# Minibinder mutations against a MIP18 family-like protein

A loop tryptophan is the most distinctive residue of this site, which it shares with several leucines and an acidic loop. The target is a MIP18 family-like domain-containing protein from Lactobacillaceae, and the binder is a helical miniprotein of 66 residues. All structures and effects on binding described here come from computation, not measurement.

Target sequence: MDQEKLVNDILTALGRVIDPELGIDILNLGLIYDVEVNEHTALVKMTLTTMGCPLSDILEANIKKEITQIEGIDDCQVKIVWYPVWTADKISEAGKRALGLVR

Starting binder: SIEDYAEYRLSLIREAAKRSRRRARRLAKAGIRYILDYIDNADSSEEEDRAIIAYLDFRRQVARIL

Predicted structure:
């Protein structure tokens, strides 16, 4: 019933979802735009670094797998959105270091 | 363009990978270094963003080859 705890658990779970080509988690890559919980369903709004990314199905499956392991979550819906357009400034500082984009 | 450079570098990596994965990895590391230097010297935030996107695509393509 603690919605704030569930959202934090979801964010932790999303930190375990790795882009398999870049080797960095989707949180640090800046792909997650919104996370909500409605009763026992997680709602994840995310984007991709390029339109037509072939990894979308794999990332969605891995997101659902990680999030449905959370106690209190029975289902996960992932919505891919294209606005706002993803830009490189959405990459976290830790993500930039992992990618070699150090200032 | 940085995108043209990346595509040319990828063609070299693909050809080298047919004979030597070690040589292909060396070519990939050199390509990464060049593109990162290009990003460091970008003249605007728009050019920097475009170059970072090209870099990520380069990294993805290399992962598919090697």
């Amino acid at each position: 019933m603690d919605q704030e705890k569930l959202v934090n658990d979801i964010l932790t779970a999303l930190g375990r979802v790795i882009d398999p080509e870049l080797g960095i988690d989707i949180l640090n890559l800046g792909l997650i735009y919104d996370v909500e919980v409605n009763e026992h369903t997680a709602l994840v709004k995310m984007t991709l670094t390029t339109m037509g990314c072939p990894l979308s199905d794999i990332l969605e499956a891995n997101i659902k797998k990680e999030i449905t392991q959370i106690e209190g979550i029975d289902d996960c819906q992932v919505k891919i959105v294209w606005y706002p357009v993803w830009t490189a400034d959405k990459i976290s500082e830790a993500g930039k270091r992992a990618l070699g984009l150090v200032r | 363009s940085i995108e043209d450079y990346a595509e040319y570098r990828l063609s070299l990596i693909r050809e080298a990978a047919k004979r030597s994965r070690r040589r292909a990895r060396r070519l990939a590391k050199a390509g990464i270094r060049y593109i990162l230097d290009y990003i460091d010297n970008a003249d605007s935030s728009e050019e920097e963003d475009r170059a970072i996107i090209a870099y990520l695509d380069f990294r993805r393509q290399v992962a598919r080859i090697l």

The starting binder meets the target through helix 3. Its Leu56 lies against the tryptophan, Trp86, and against target Leu22 and Leu99. Binder Asp49, Ile52 and Tyr55 together cover target Thr87, Ala88, Leu99 and Leu101. Further along the helix, Arg59, Arg60, Ala63 and Arg64 face the target loop that bears Asp19, Glu21 and Leu22. Each mutant is made from, and compared with, the best design so far, called the parent.

1. L56H/R60K makes predicted binding much weaker. In the parent, Leu56 sits among nonpolar target side chains, while Arg60 forms salt bridges with target Asp19 and Glu21. The mutant cannot be placed reliably on the target. A polar ring in the hydrophobic patch and a shorter cation at the acidic loop could each be responsible.

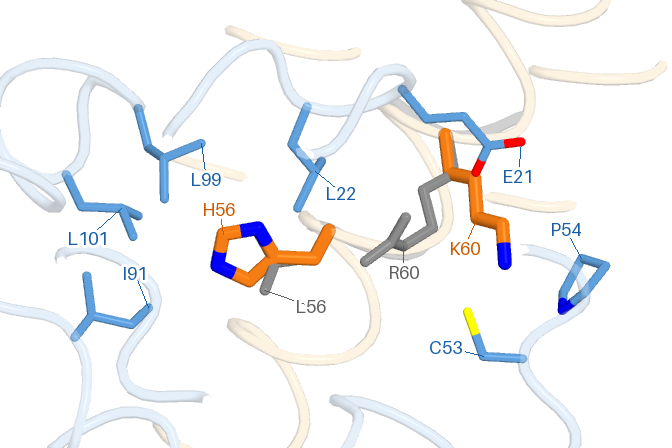
L56H/R60K laid onto the parent's pose, with old side chains in gray, new ones in orange and target residues, including Glu21, Leu22 and Leu99, in blue. The close-ups each come from a single predicted structure, whose polar contacts are dashed; the text follows the consensus of the predictions, so the two can differ.

2. With I52N/L56Y, predicted binding is far weaker. The parent's Ile52 rests on target Ala88 and Leu101, next to the patch under Leu56, and no dependable binding mode emerges once both are replaced. Asparagine probably gives up hydrophobic contact and tyrosine may be too large, but their effects cannot be separated.

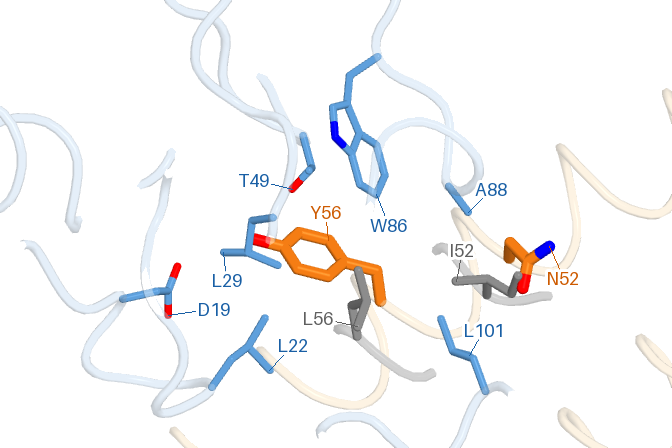
I52N/L56Y with target Leu22, Trp86, Ala88 and Leu101.

3. A42V/A63S strengthens predicted binding and becomes the parent. Binder position 42 lies in a loop and has no lasting target contact as either residue. Ser63 touches target Glu21 as alanine did, and binder Arg59 loses its hydrogen bond to the backbone of target Leu99. These contacts do not explain the gain, which cannot be assigned to either mutation alone.

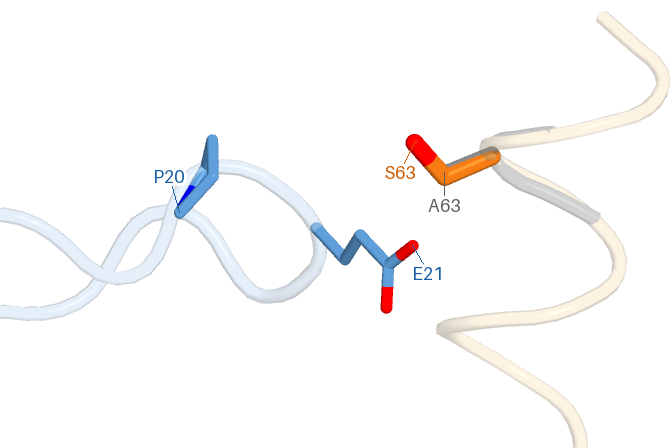
A63S beside target Pro20 and Glu21.

4. R60F gives much weaker predicted binding. Besides pairing with target Asp19 and Glu21, Arg60 hydrogen-bonds to target Thr49 and lies along Glu21 and Leu22. Phenylalanine offers bulk with neither charge nor a hydrogen-bond donor, which is probably why the mutant has no well-defined position on the target.

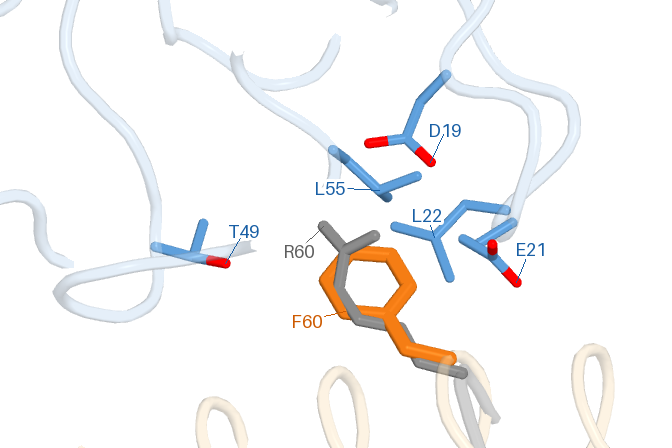
R60F with target Asp19, Glu21, Leu22 and Thr49.

5. For R60L, predicted binding is also far weaker, and the geometry of the complex is uncertain. Leucine can mimic the aliphatic stem of arginine but not its charged tip. Taken with phenylalanine, this suggests that nonpolar contact alone is not enough beside the target's carboxylates.

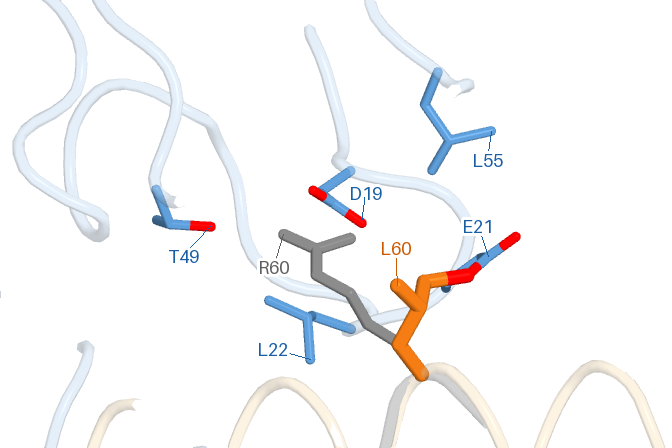
R60L with target Asp19, Glu21, Thr49 and Leu55.

6. S63D weakens predicted binding sharply. The parent's small, neutral serine rests against target Glu21, whereas aspartate brings a negative charge close to that glutamate. Repulsion between the two carboxylates is the likely cause.

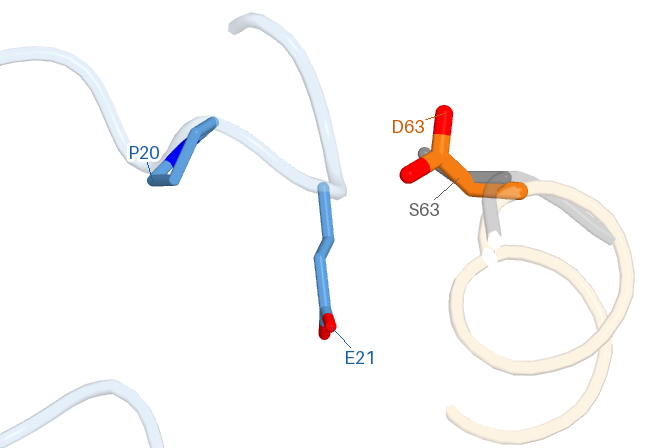
S63D next to target Pro20 and Glu21.

7. D49L/R59V leaves predicted binding much weaker. Leu49 touches target Ala88, but gives up the aspartate's hydrogen bond to that backbone and its contact with Thr87. Val59 likewise touches target Leu22, where arginine bonded to the backbone, and the binder shifts on the target. Trading hydrogen bonds for nonpolar contact may loosen the register of the helix, though the share of each mutation is unknown.

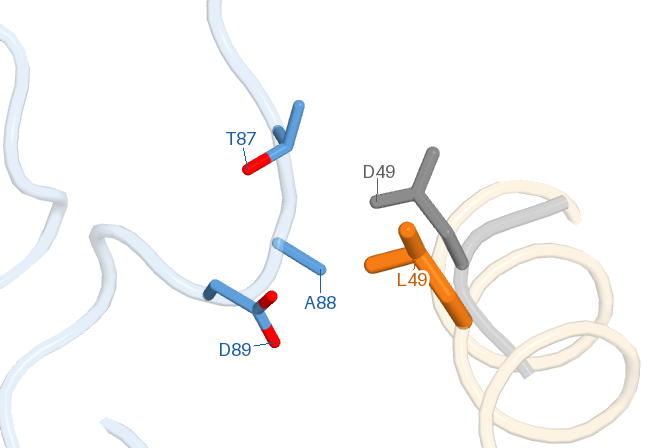
D49L with target Thr87, Ala88 and Asp89.

8. With R60K alone, predicted binding is far weaker. Lys60 still lies against target Glu21 and Leu22 and still hydrogen-bonds to Thr49, but the salt bridges to Asp19 and Glu21 are gone. Positive charge by itself therefore seems insufficient. Arginine's longer reach and broad guanidinium group probably let it engage both acids at once.

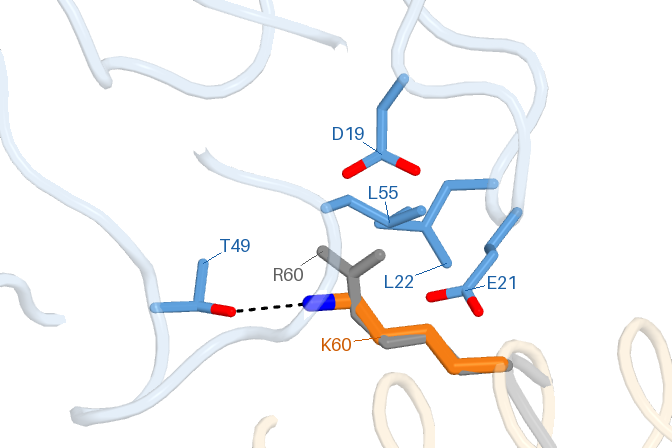
R60K with target Asp19, Glu21, Leu22 and Thr49.

9. L56W greatly weakens predicted binding. Leucine fits against target Leu22, Trp86 and Leu99, while the tryptophan mutant finds no convincing placement. Since tryptophan is also hydrophobic, size and shape are the likely problem. This agrees with the histidine and tyrosine mutants, although those carry second mutations.

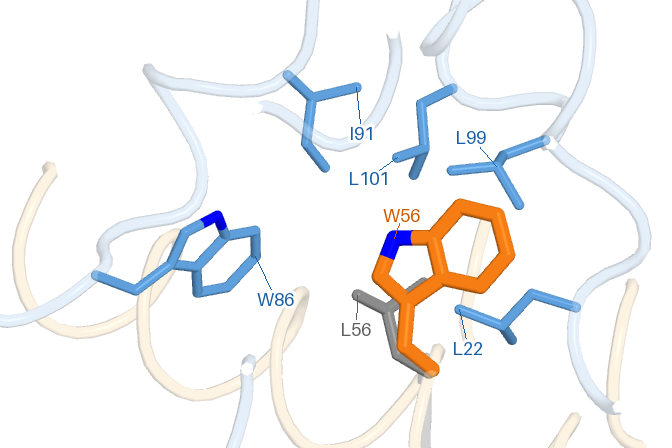
L56W laid onto the parent's pose, with target Leu22, Trp86, Ile91 and Leu99.

10. For D49L/Y55W, predicted binding is much weaker. In the parent, Asp49 hydrogen-bonds to the backbone of target Ala88, and Tyr55 bonds to that of Leu99 while leaning on Leu99 and Leu101. Both backbone bonds could be at risk, but the modelled complex is too uncertain to show what replaces them.

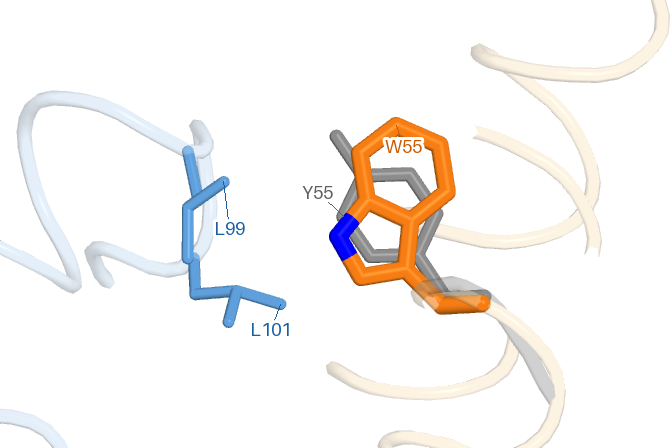
Y55W laid onto the parent's pose, with target Leu99 and Leu101.

11. V42E/R60L results in far weaker predicted binding, with no trustworthy arrangement of the two chains. Binder Val42 has no persistent target contact to lose, whereas replacing Arg60 removes the charged partner of target Asp19 and Glu21. R60L alone is enough for a large loss in mutant 5, so little can be learned about Glu42.

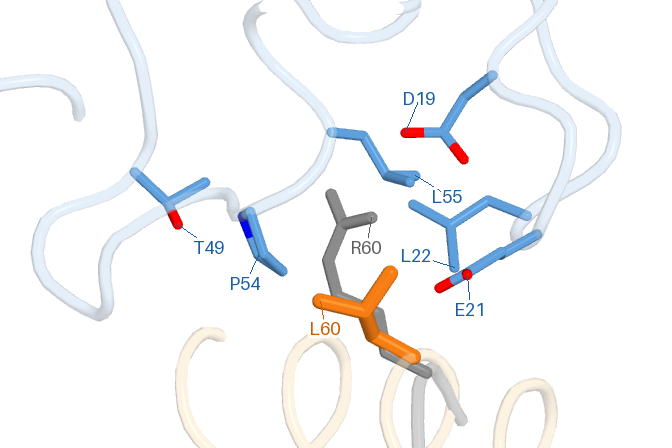
R60L with target Asp19, Glu21, Leu22 and Pro54.

12. D49N makes predicted binding stronger and is carried forward. Asn49 keeps both the contact with target Thr87 and the hydrogen bond to the Ala88 backbone. The amide has nearly the shape of aspartate without its charge, so one possible explanation is reduced repulsion from nearby target Asp89.

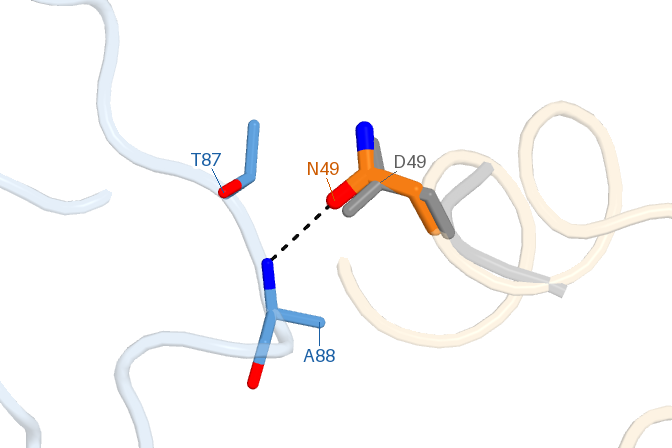
D49N beside target Thr87 and Ala88.

13. R19E leaves predicted binding essentially unchanged, and the parent is kept. Binder position 19 is on helix 1, where neither side chain engages the target consistently. A contact between binder Ile53 and target Trp86 disappears in this mutant, at no apparent net cost.

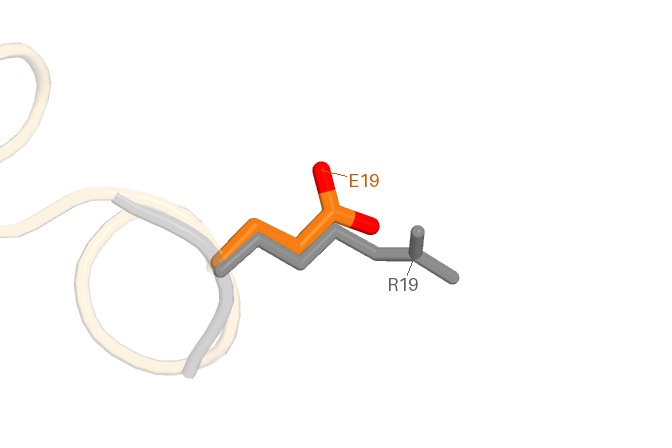
R19E on the binder, with no target residue near enough to draw.

14. With R33E, predicted binding is stronger, and this mutant becomes the parent. Neither arginine nor glutamate at this helix 2 position holds a contact with the target, so the interface offers no direct explanation. An effect on the binder's own fold or charge balance is possible.

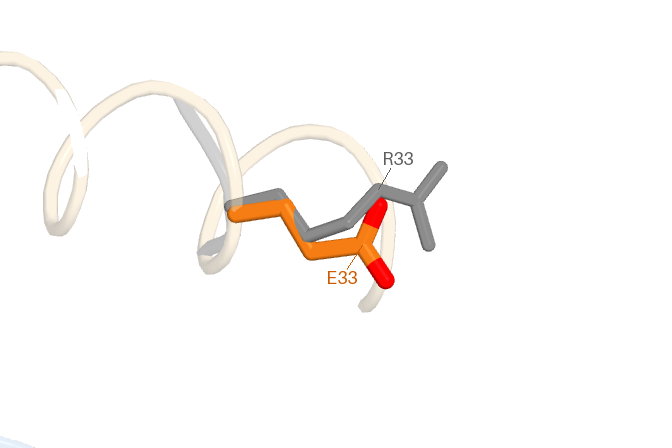
R33E on the binder, with no target residue in drawing range.

15. N49Q/S63A weakens predicted binding. Gln49 still touches target Thr87 and bonds to the Ala88 backbone, and Ala63 still meets Glu21, so the contacts do not account for the loss. It could come from the longer, more flexible amide, the missing serine hydroxyl, or both.

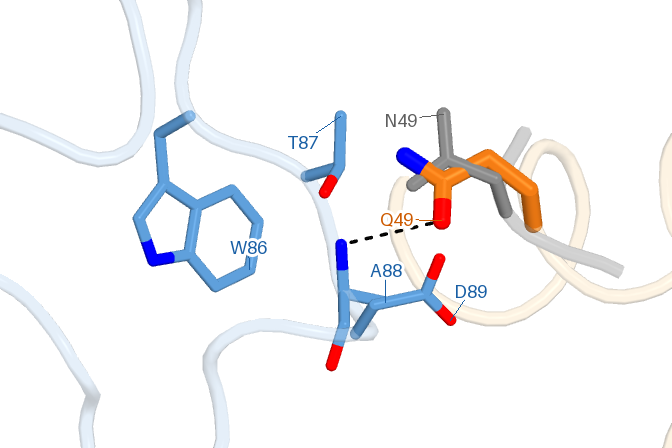
N49Q with target Trp86, Thr87, Ala88 and Asp89.

16. I52Y makes predicted binding much weaker. Tyr52 lies against the same target residues as isoleucine, Ala88 and Leu101, so no lost partner explains the result. This surface may suit a compact, branched side chain better than a long, flat ring with a polar tip.

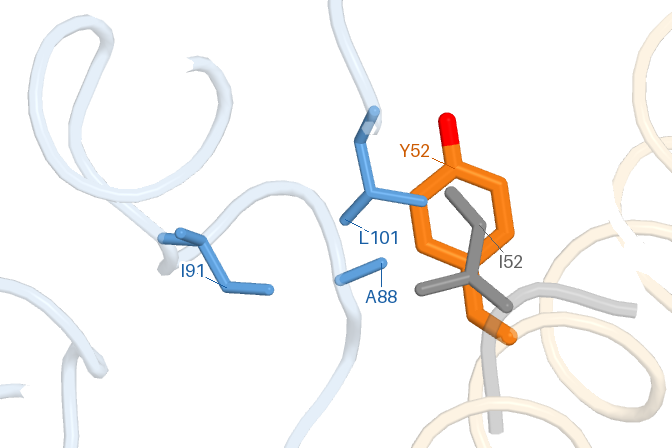
I52Y with target Ala88, Ile91 and Leu101.

17. For N49H/S63K, predicted binding is far weaker. His49 preserves the contact with target Thr87 and the bond to the Ala88 backbone. Lys63 touches target Glu21 but forms no salt bridge, despite its opposite charge. Both new side chains are larger than those they replace, so crowding at either position is a plausible, unproven cause.

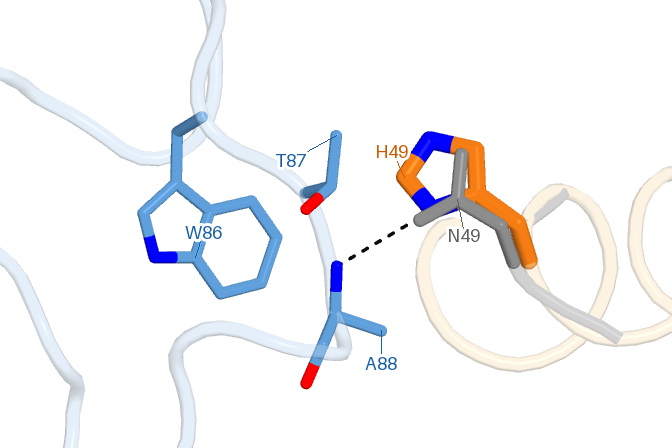
N49H with target Trp86, Thr87 and Ala88.

18. N49L weakens predicted binding greatly. Leucine's side chain cannot take over the asparagine's hydrogen bond to the backbone of target Ala88, and the binder no longer settles into a clear position. All the mutants with Leu49 fare poorly, and this single mutation suggests that the position needs a polar group.

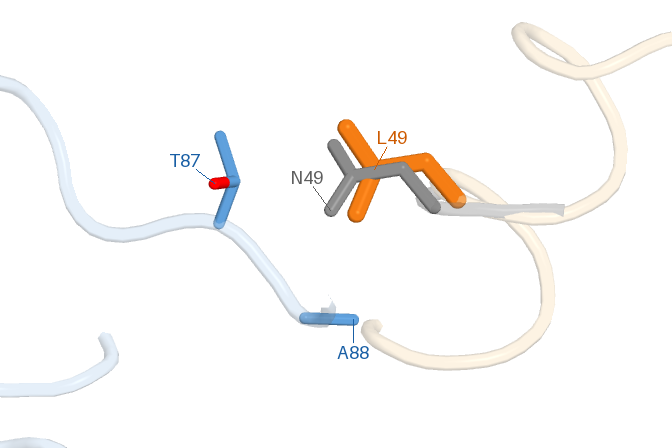
N49L laid onto the parent's pose, with target Thr87 and Ala88.

19. R59Y gives weaker predicted binding. In this parent, Arg59 hydrogen-bonds to the backbones of both target Leu22 and Leu99, linking two parts of the site. Tyr59 only rests on Leu22, and that contact apparently does not make up for the lost bonds.

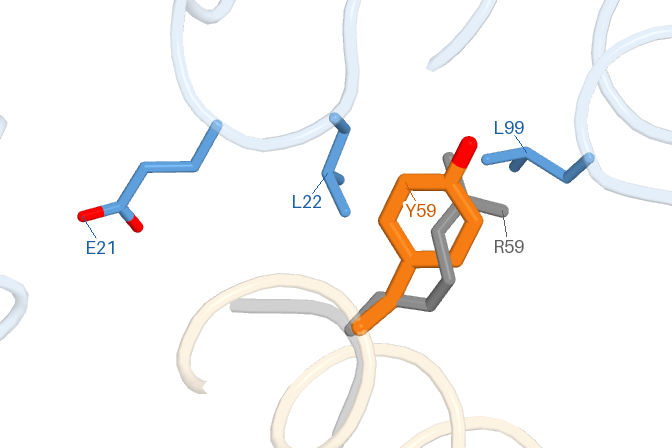
R59Y with target Glu21, Leu22 and Leu99.

The best design overall is mutant 14, which carries R33E/A42V/D49N/A63S. Its predicted binding is much stronger than that of the starting binder, and its interface is modelled with confidence. Alongside the helix 3 contacts, helix 2 places Leu36 against target Gly100 and Asp40 in a salt bridge with target Arg103.

Final binder: SIEDYAEYRLSLIREAAKRSRRRARRLAKAGIEYILDYIDNVDSSEEENRAIIAYLDFRRQVSRIL

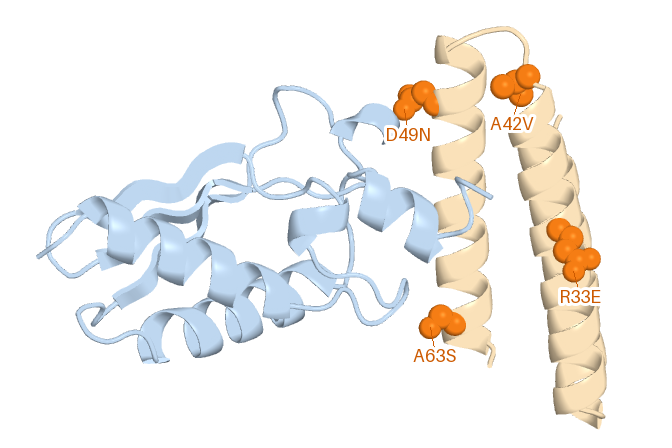
The whole final complex, with the target in pale blue, the binder in pale orange and the side chains of R33E/A42V/D49N/A63S as orange spheres.

For this target, the predictions favor a helix with an aliphatic centre and polar anchors on either side. Binder Leu56 covers target Leu22, Trp86 and Leu99, and Ile52 covers Ala88 and Leu101. On one side, binder position 60 calls for arginine, the only residue tried that pairs with target Asp19 and Glu21, and Arg59 is preferred to tyrosine beside the target backbone. On the other, position 49 does best with a small, neutral hydrogen-bonding residue, asparagine, at the backbone of target Ala88. A small, neutral side chain also appears to suit position 63. Binder Tyr55 and Arg64 add contacts, but neither is tested alone.

The predictions disfavor large aromatics at binder positions 52 and 56, lysine or nonpolar residues at 60, leucine at 49, and a negative charge at 63 next to target Glu21.